The target is a MoaF-like domain-containing protein.

Target sequence: MKFSRLAYTAVPLVLAASVTGATAVEARPPSRPNECRDRGPGYTDTTVPAVGQTWTADFGVDTPIGKGPFLTTITYRSATAATIKVIKGPGTLTGLTQQITYSTTRLRACQYAVAWHEPISGVYVTQVEDYARHRTFDTILNGTQFFHMTGKFYPGTPSASSASRTGSAKHKSAGR

Starting binder: MKVDLSKLTEQEKQRAEHLARNAKMALDEGDKQTLKAYVDMLNKHLGGPYTFDELMEYVEEVARAS

Here is the predicted structure of the unmutated complex.
Amino acid sequence: MKFSRLAYTAVPLVLAASVTGATAVEARPPSRPNECRDRGPGYTDTTVPAVGQTWTADFGVDTPIGKGPFLTTITYRSATAATIKVIKGPGTLTGLTQQITYSTTRLRACQYAVAWHEPISGVYVTQVEDYARHRTFDTILNGTQFFHMTGKFYPGTPSASSASRTGSAKHKSAGR
Amino acid sequence: MKVDLSKLTEQEKQRAEHLARNAKMALDEGDKQTLKAYVDMLNKHLGGPYTFDELMEYVEEVARAS
Repeated sequence: MKFSRLAYTAVPLVLAASVTGATAVEARPPSRPNECRDRGPGYTDTTVPAVGQTWTADFGVDTPIGKGPFLTTITYRSATAATIKVIKGPGTLTGLTQQITYSTTRLRACQYAVAWHEPISGVYVTQVEDYARHRTFDTILNGTQFFHMTGKFYPGTPSASSASRTGSAKHKSAGR
Repeated sequence: MKVDLSKLTEQEKQRAEHLARNAKMALDEGDKQTLKAYVDMLNKHLGGPYTFDELMEYVEEVARAS
């Protein structure tokens, strides 16, 4: 049975979901790329620490959306706008680049739930970004199907060797 | 009737091409259920109704242009 292609074929109701932006949050200068701090219980700024930066999400080589590496970058252009790029992915995903508008909720110190719609792929994503532990936890809604995955989440773009390494290894090891 | 792209924004054209590439992959793999799903999504996105043959002509056109 062709299981991996069904993950991309569920075509359901396109809901006109309004993505409500973060609350009225004053812009703050980002701290250093890897620095994340507890700001105390009164802190309400929901802006992700990565604004102005590019971060990598590396989901490994065995995800619900298909066999092979799934490696993406997100470039946070502002408190509400970002660029998503699939560096390597199953099927037709490699190279897919999308401009998105996102919303955030700060869950706790260093941990943010980020949500967006992808206008080209048609999916909706919630991504929990843990800036202290360098982990990401994603739920992708494609039509009526939910896909869950976890990955490494770290600043910068992957090296060329990291992007190609999963294709040359005999054992499917997640490089970064 | 040829698929009309003239009213689409650049982003809407990119989605049409994305759907077309997935339809082509499904066709090449012999996955008829997935093919039908992508062709139906493509038809809706382009403001159909287009026939299956018209949509598949577009799908092949995208594949050749790649």

All structures and outcomes here are computed predictions, not measurements.

Thr34Trp seems to enhance predicted affinity. In the binder's second helix, Thr34 lies against target Arg5 and Thr9. With tryptophan there, the binder repositions and the ring meets target Asn142, Gln145, Phe147 and Ala174, while binder Tyr38 gains a hydrogen bond to that same Asn142. The broad indole probably covers a surface that threonine is too small to span. This variant becomes the running best.

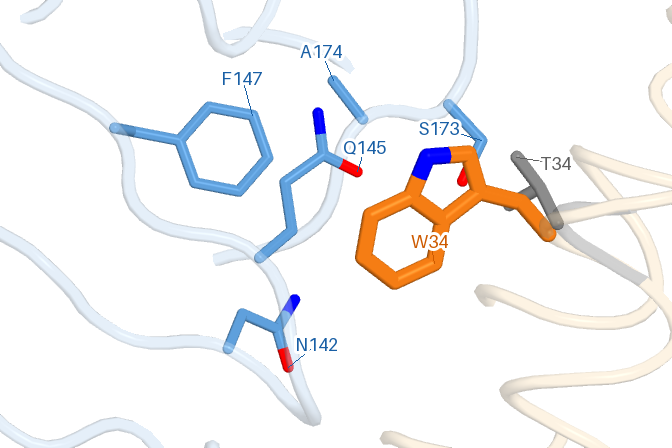
Thr34Trp, with the old binder laid onto the new pose, shows the old side chain in gray, the new one in orange, and target Asn142, Gln145, Phe147 and Ala174 in blue. Throughout, dashed lines are the polar contacts of just the one model drawn; the description keeps to bonds found in a majority of the models.

Within the binder, the Arg15Asp + Leu35Tyr + Ala63Glu change sharply decreases predicted affinity, and no reliable complex emerges. Arg15, in the first helix, normally rests on target Ile120 and hydrogen bonds to the backbone of Ile120 and Ser121. Aspartate is shorter and cannot donate such bonds. That makes it the main suspect, since binder Leu35 and Ala63 have no lasting target contact, though mutating them could disturb the fold.

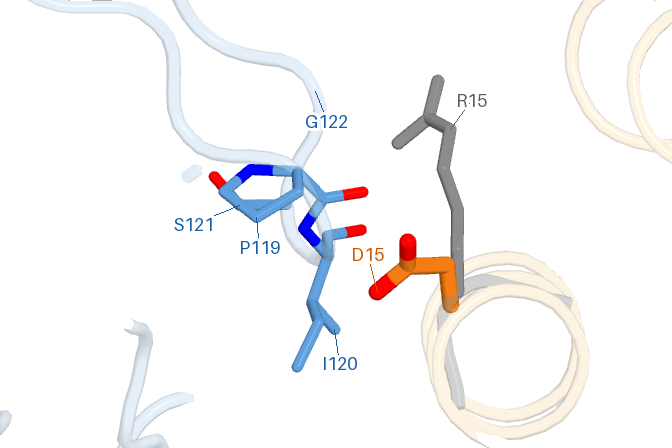
Arg15Asp is laid onto the earlier design's pose beside target Pro119, Ile120, Ser121 and Gly122.

Introduce Met25Lys + Trp34Thr + Tyr38Thr and what you get is a decline in predicted binding. In the first helix, Lys25 keeps methionine's contact with target Gly91 and trades Ser173 for Thr92. The second helix loses more as the binder shifts: Thr34 only grazes target Ala7, and Thr38 lacks tyrosine's hydrogen bonds to target Asn142 and the Gly175 backbone. Removing the aromatics is the likely cost, but the mutations are not separated.

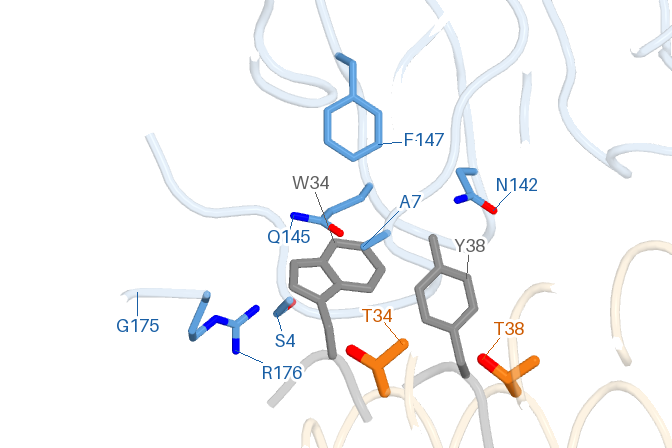
Trp34Thr + Tyr38Thr is shown with target Ala7, Asn142, Gln145, Phe147 and Gly175.

The modeled complex suggests that Gln14Lys + His18Phe + Trp34Ser, versus the running best, loosens binding to the target. The first helix holds its contacts: Lys14 still lies on target Ile120, and Phe18 adds target Leu93 to histidine's partners, Ile120 and Ser121. Ser34, however, loses touch with the target, the pose moves, and binder Tyr38 gives up its bond to target Asn142. This again points toward the missing tryptophan, without clearing the other mutations.

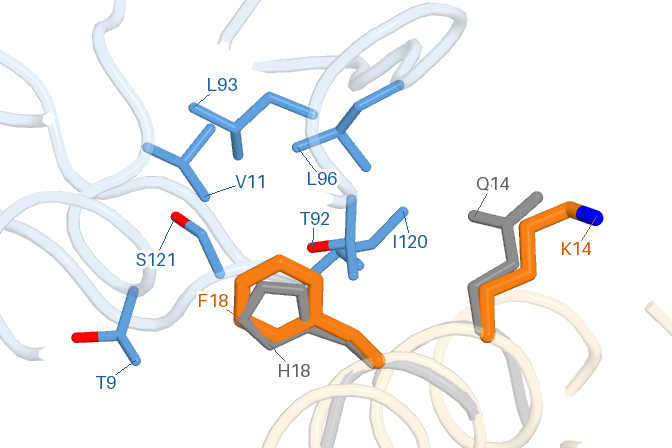
His18Phe + Gln14Lys appears with target Leu93, Ile120 and Ser121, the old binder laid onto the new pose.

The model suggests that Asn22Ser leaves affinity for the target lower than before. Asn22, in the binder's first helix, hydrogen bonds to Thr92 in a target loop, whereas serine only brushes it. Serine can form hydrogen bonds too, so the problem is probably its shorter reach.

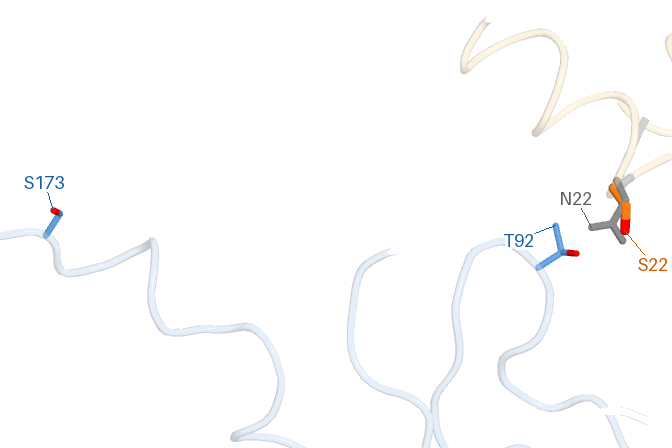
Asn22Ser is shown beside target Thr92 and Ser173.

Gln11Ser + Asn22Ser + Met25Arg seems to diminish predicted affinity greatly, leaving the binder without a dependable placement. The original residues line the first helix, with Gln11 on target Pro119, Asn22 bonded to target Thr92, and Met25 against target Gly91 and Ser173. Ser22 is already unfavorable alone. Shortening position 11 or putting a charge at 25 may add to the damage.

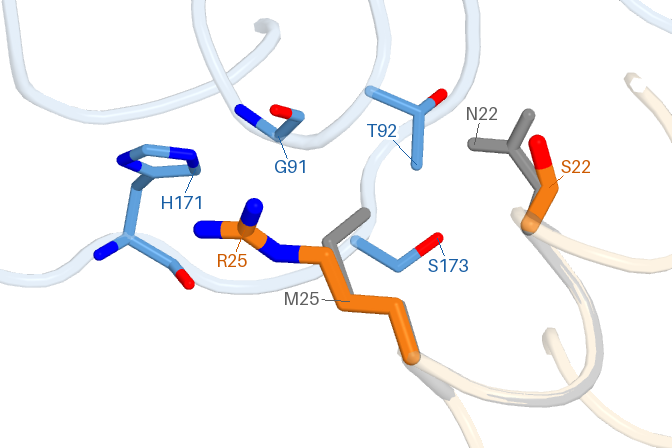
Met25Arg + Asn22Ser is laid onto the earlier design's pose near target Gly91, Thr92 and Ser173.

Within the binder, the Gln14Ile change steeply decreases predicted affinity. Gln14 sits against target Ile120, so a hydrophobic replacement might look reasonable, yet the model cannot settle on a complex. Isoleucine branches close to the backbone and lacks glutamine's flexible, polar end. Either difference could matter, and the contacts do not say which.

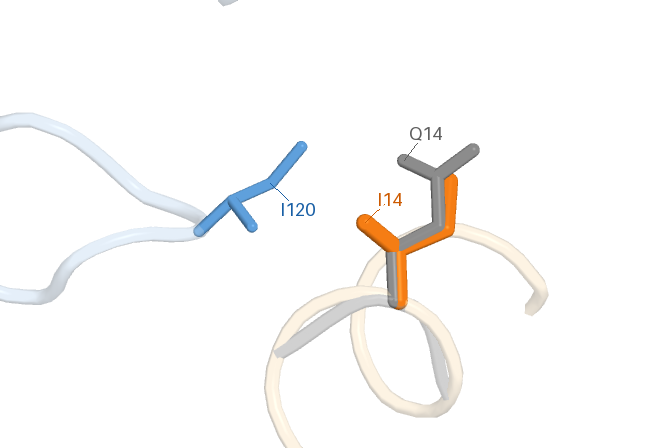
Gln14Ile is laid onto the earlier design's pose next to target Ile120.

Introduce His18Gly + Asn22Ser + Met41Ile and what you get is a large decline in predicted binding, with no trustworthy pose. Glycine removes the ring that lies on target Ile120 and Ser121, and it also tends to destabilize helices. Ser22 brings its earlier handicap at target Thr92. Met41, in the second helix, only skims target Asn142 and Gly143, and its replacement's share is unknown.

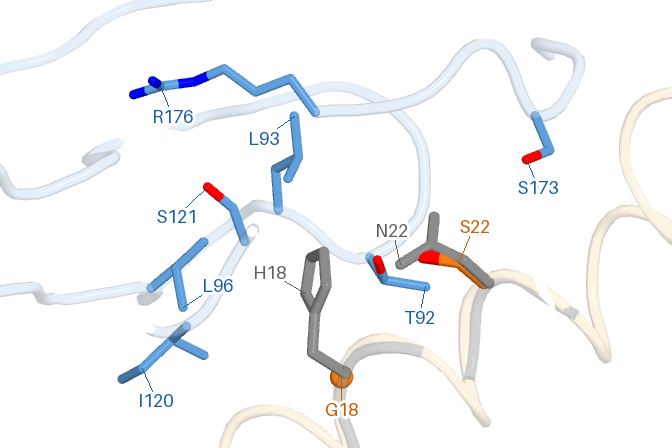
His18Gly + Asn22Ser is laid onto the earlier design's pose with target Thr92, Leu93, Ile120 and Ser121.

The modeled complex suggests that Asn22Glu, versus the running best, does not appreciably change binding. Glutamate keeps the hydrogen bond to target Thr92, although binder Trp34 loses contact with target Ala174. Taken with the serine result, this suggests that reaching the threonine matters more than whether the side chain is neutral or acidic. The running best keeps Asn22.

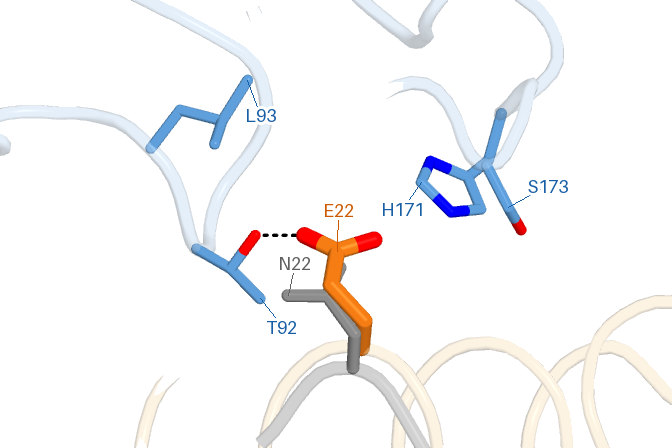
Asn22Glu is shown with target Thr92, Leu93, His171 and Ser173.

The model suggests that Met41Arg leaves affinity for the target higher than before. Where methionine hardly meets target Asn142 and Gly143, arginine forms a hydrogen bond to Asn142. A long side chain ending in hydrogen bond donors appears to suit this polar spot, even though binder Trp34 lets go of target Ala174. Arg41 joins Trp34 in the running best.

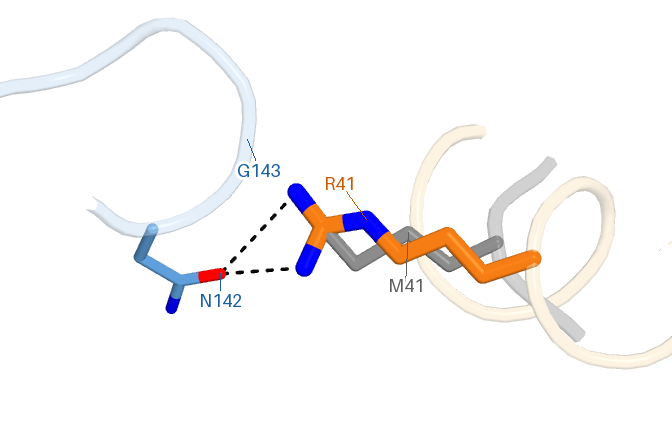
Met41Arg is shown beside target Asn142 and Gly143.

Arg41Ala seems to diminish predicted affinity severely. The hydrogen bond from this position to target Asn142 disappears, alanine finds no stable contact, and the binder changes position. Alanine is very comfortable in helices, so lost reach and bonding are a likelier explanation than a damaged fold.

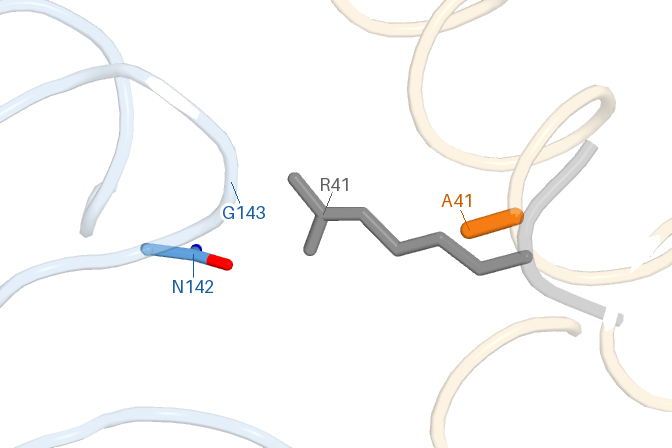
Arg41Ala is shown beside target Asn142 and Gly143.

Within the binder, the Gln14Leu + Arg15Ser + Trp34Asn change greatly decreases predicted affinity, and no convincing complex remains. Gln14 and Arg15 normally meet target Ile120, and serine is probably too short to replace arginine's bonds to the target backbone. Asparagine, meanwhile, offers target Asn142 and Gln145 far less surface than tryptophan. With both contacting helices altered, no single mutation can take the blame.

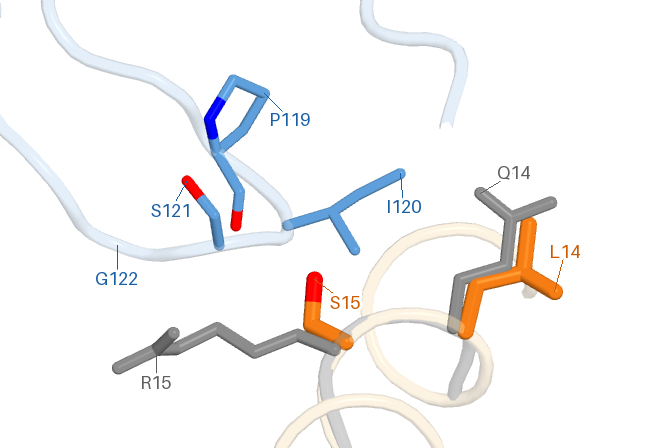
Arg15Ser + Gln14Leu is laid onto the earlier design's pose by target Pro119, Ile120 and Ser121.

Introduce Gln11Met + Gln14Lys + Arg41Ala and what you get is a steep decline in predicted binding, with the binder's placement uncertain. The replaced glutamines lie against target Pro119 and Ile120, and the arginine bonds to target Asn142. Arg41Ala causes a large drop alone, so this variant says little about methionine at 11 or lysine at 14.

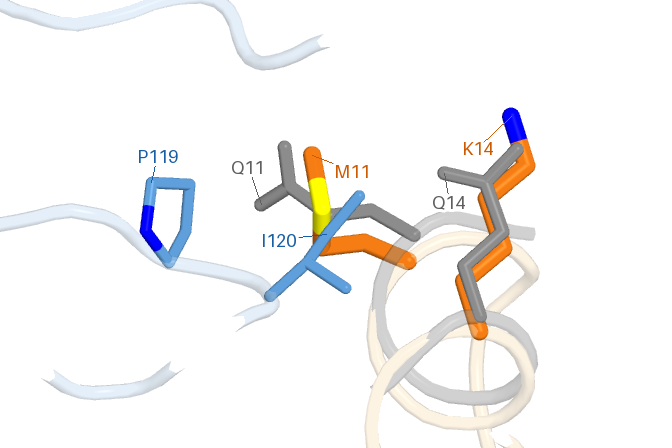
Gln11Met + Gln14Lys is shown with target Pro119 and Ile120.

The modeled complex suggests that His18Ser, versus the running best, loosens binding drastically, to the point that no pose is reliable. This isolates position 18, where histidine lies against target Ile120 and Ser121. Serine keeps some polarity but little bulk, so the ring's surface is probably what counts. That fits the earlier variants, where the one with Phe18 keeps these contacts and the one with Gly18 has no defined pose.

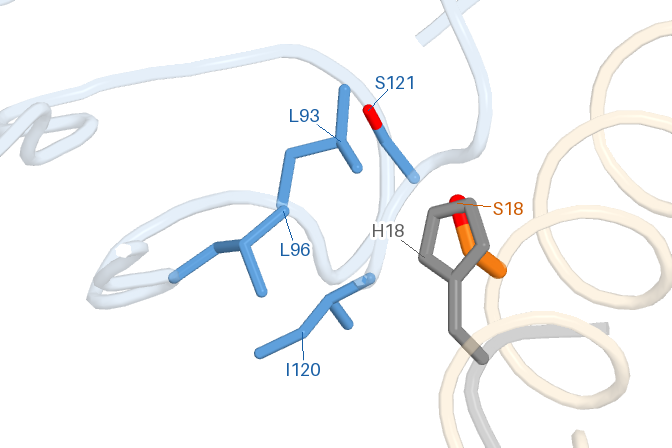
His18Ser is shown among target Leu93, Leu96, Ile120 and Ser121.

The model suggests that His18Tyr + Arg21Lys + Glu29Asp leaves affinity for the target higher than before. All three sit in the first helix. Tyr18 retains the contacts with target Ile120 and Ser121, extends to Leu96, and hydrogen bonds to the backbone of target Arg176. Lys21 rests on target Thr92 as arginine does, while the shorter Asp29 gives up glutamate's contact with target Ala174. The larger, hydroxyl-bearing ring is a plausible source of the gain, but no variant tests it alone. All three mutations enter the running best.

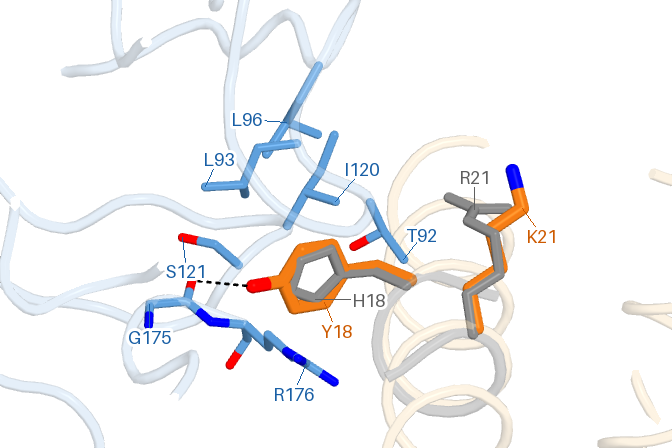
His18Tyr + Arg21Lys is shown with target Thr92, Leu96, Ile120, Ser121 and Arg176.

Asn22Tyr seems to diminish predicted affinity by a wide margin. In the running best, Asn22 hydrogen bonds to target Thr92 and lies against target Arg176. Tyrosine loses those interactions and instead meets target Leu93, Ser173 and Gly175. The ring is probably too large to put its hydroxyl where the amide sits, and its new contacts apparently do not compensate. Asn22 stays.

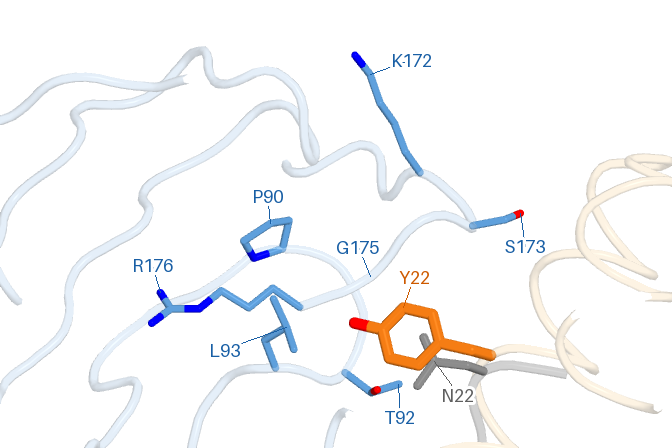
Asn22Tyr is shown with target Thr92, Leu93, Ser173, Gly175 and Arg176.

The best design overall carries His18Tyr + Arg21Lys + Glu29Asp + Thr34Trp + Met41Arg. It is predicted to bind far better than the starting binder, and its interface is modeled with confidence.

Final binder: MKVDLSKLTEQEKQRAEYLAKNAKMALDDGDKQWLKAYVDRLNKHLGGPYTFDELMEYVEEVARAS

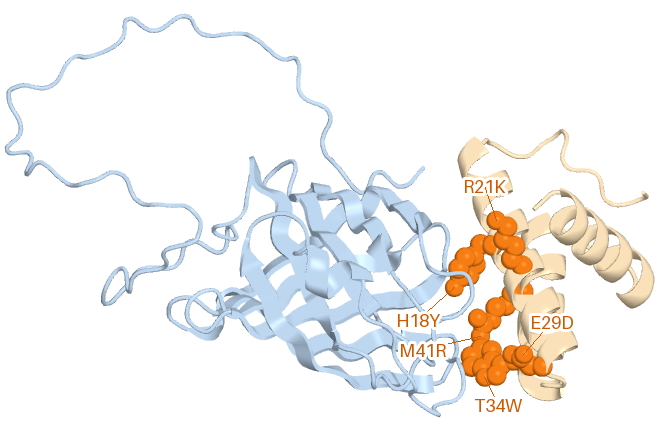
The whole final complex has the target in pale blue, the binder in pale orange, and side chains that differ from the start as orange spheres.

The predictions favor a binder whose first helix spans the target loops around Ile120 and Thr92. At the Ile120 loop, that means glutamine at binder position 14 and an aromatic ring at 18, with tyrosine in the best design. Binder Arg15, which bonds to the target backbone, and Gln11, which rests on target Pro119, look worth keeping, although neither is changed alone. At target Thr92, binder position 22 needs a polar side chain sized to make the hydrogen bond, with asparagine and glutamate about equal, while binder Lys21 and Met25 lie alongside. On the second helix, the predictions favor tryptophan at 34 against target Asn142 and Gln145, with binder Tyr38 and Arg41 hydrogen bonding to that asparagine.

They argue against small side chains at binder positions 18 and 41, and probably at 15 and 34, against isoleucine at 14, and against serine or tyrosine at 22. Extra bulk appears to help where it reaches more of the target, provided the key hydrogen bonds survive.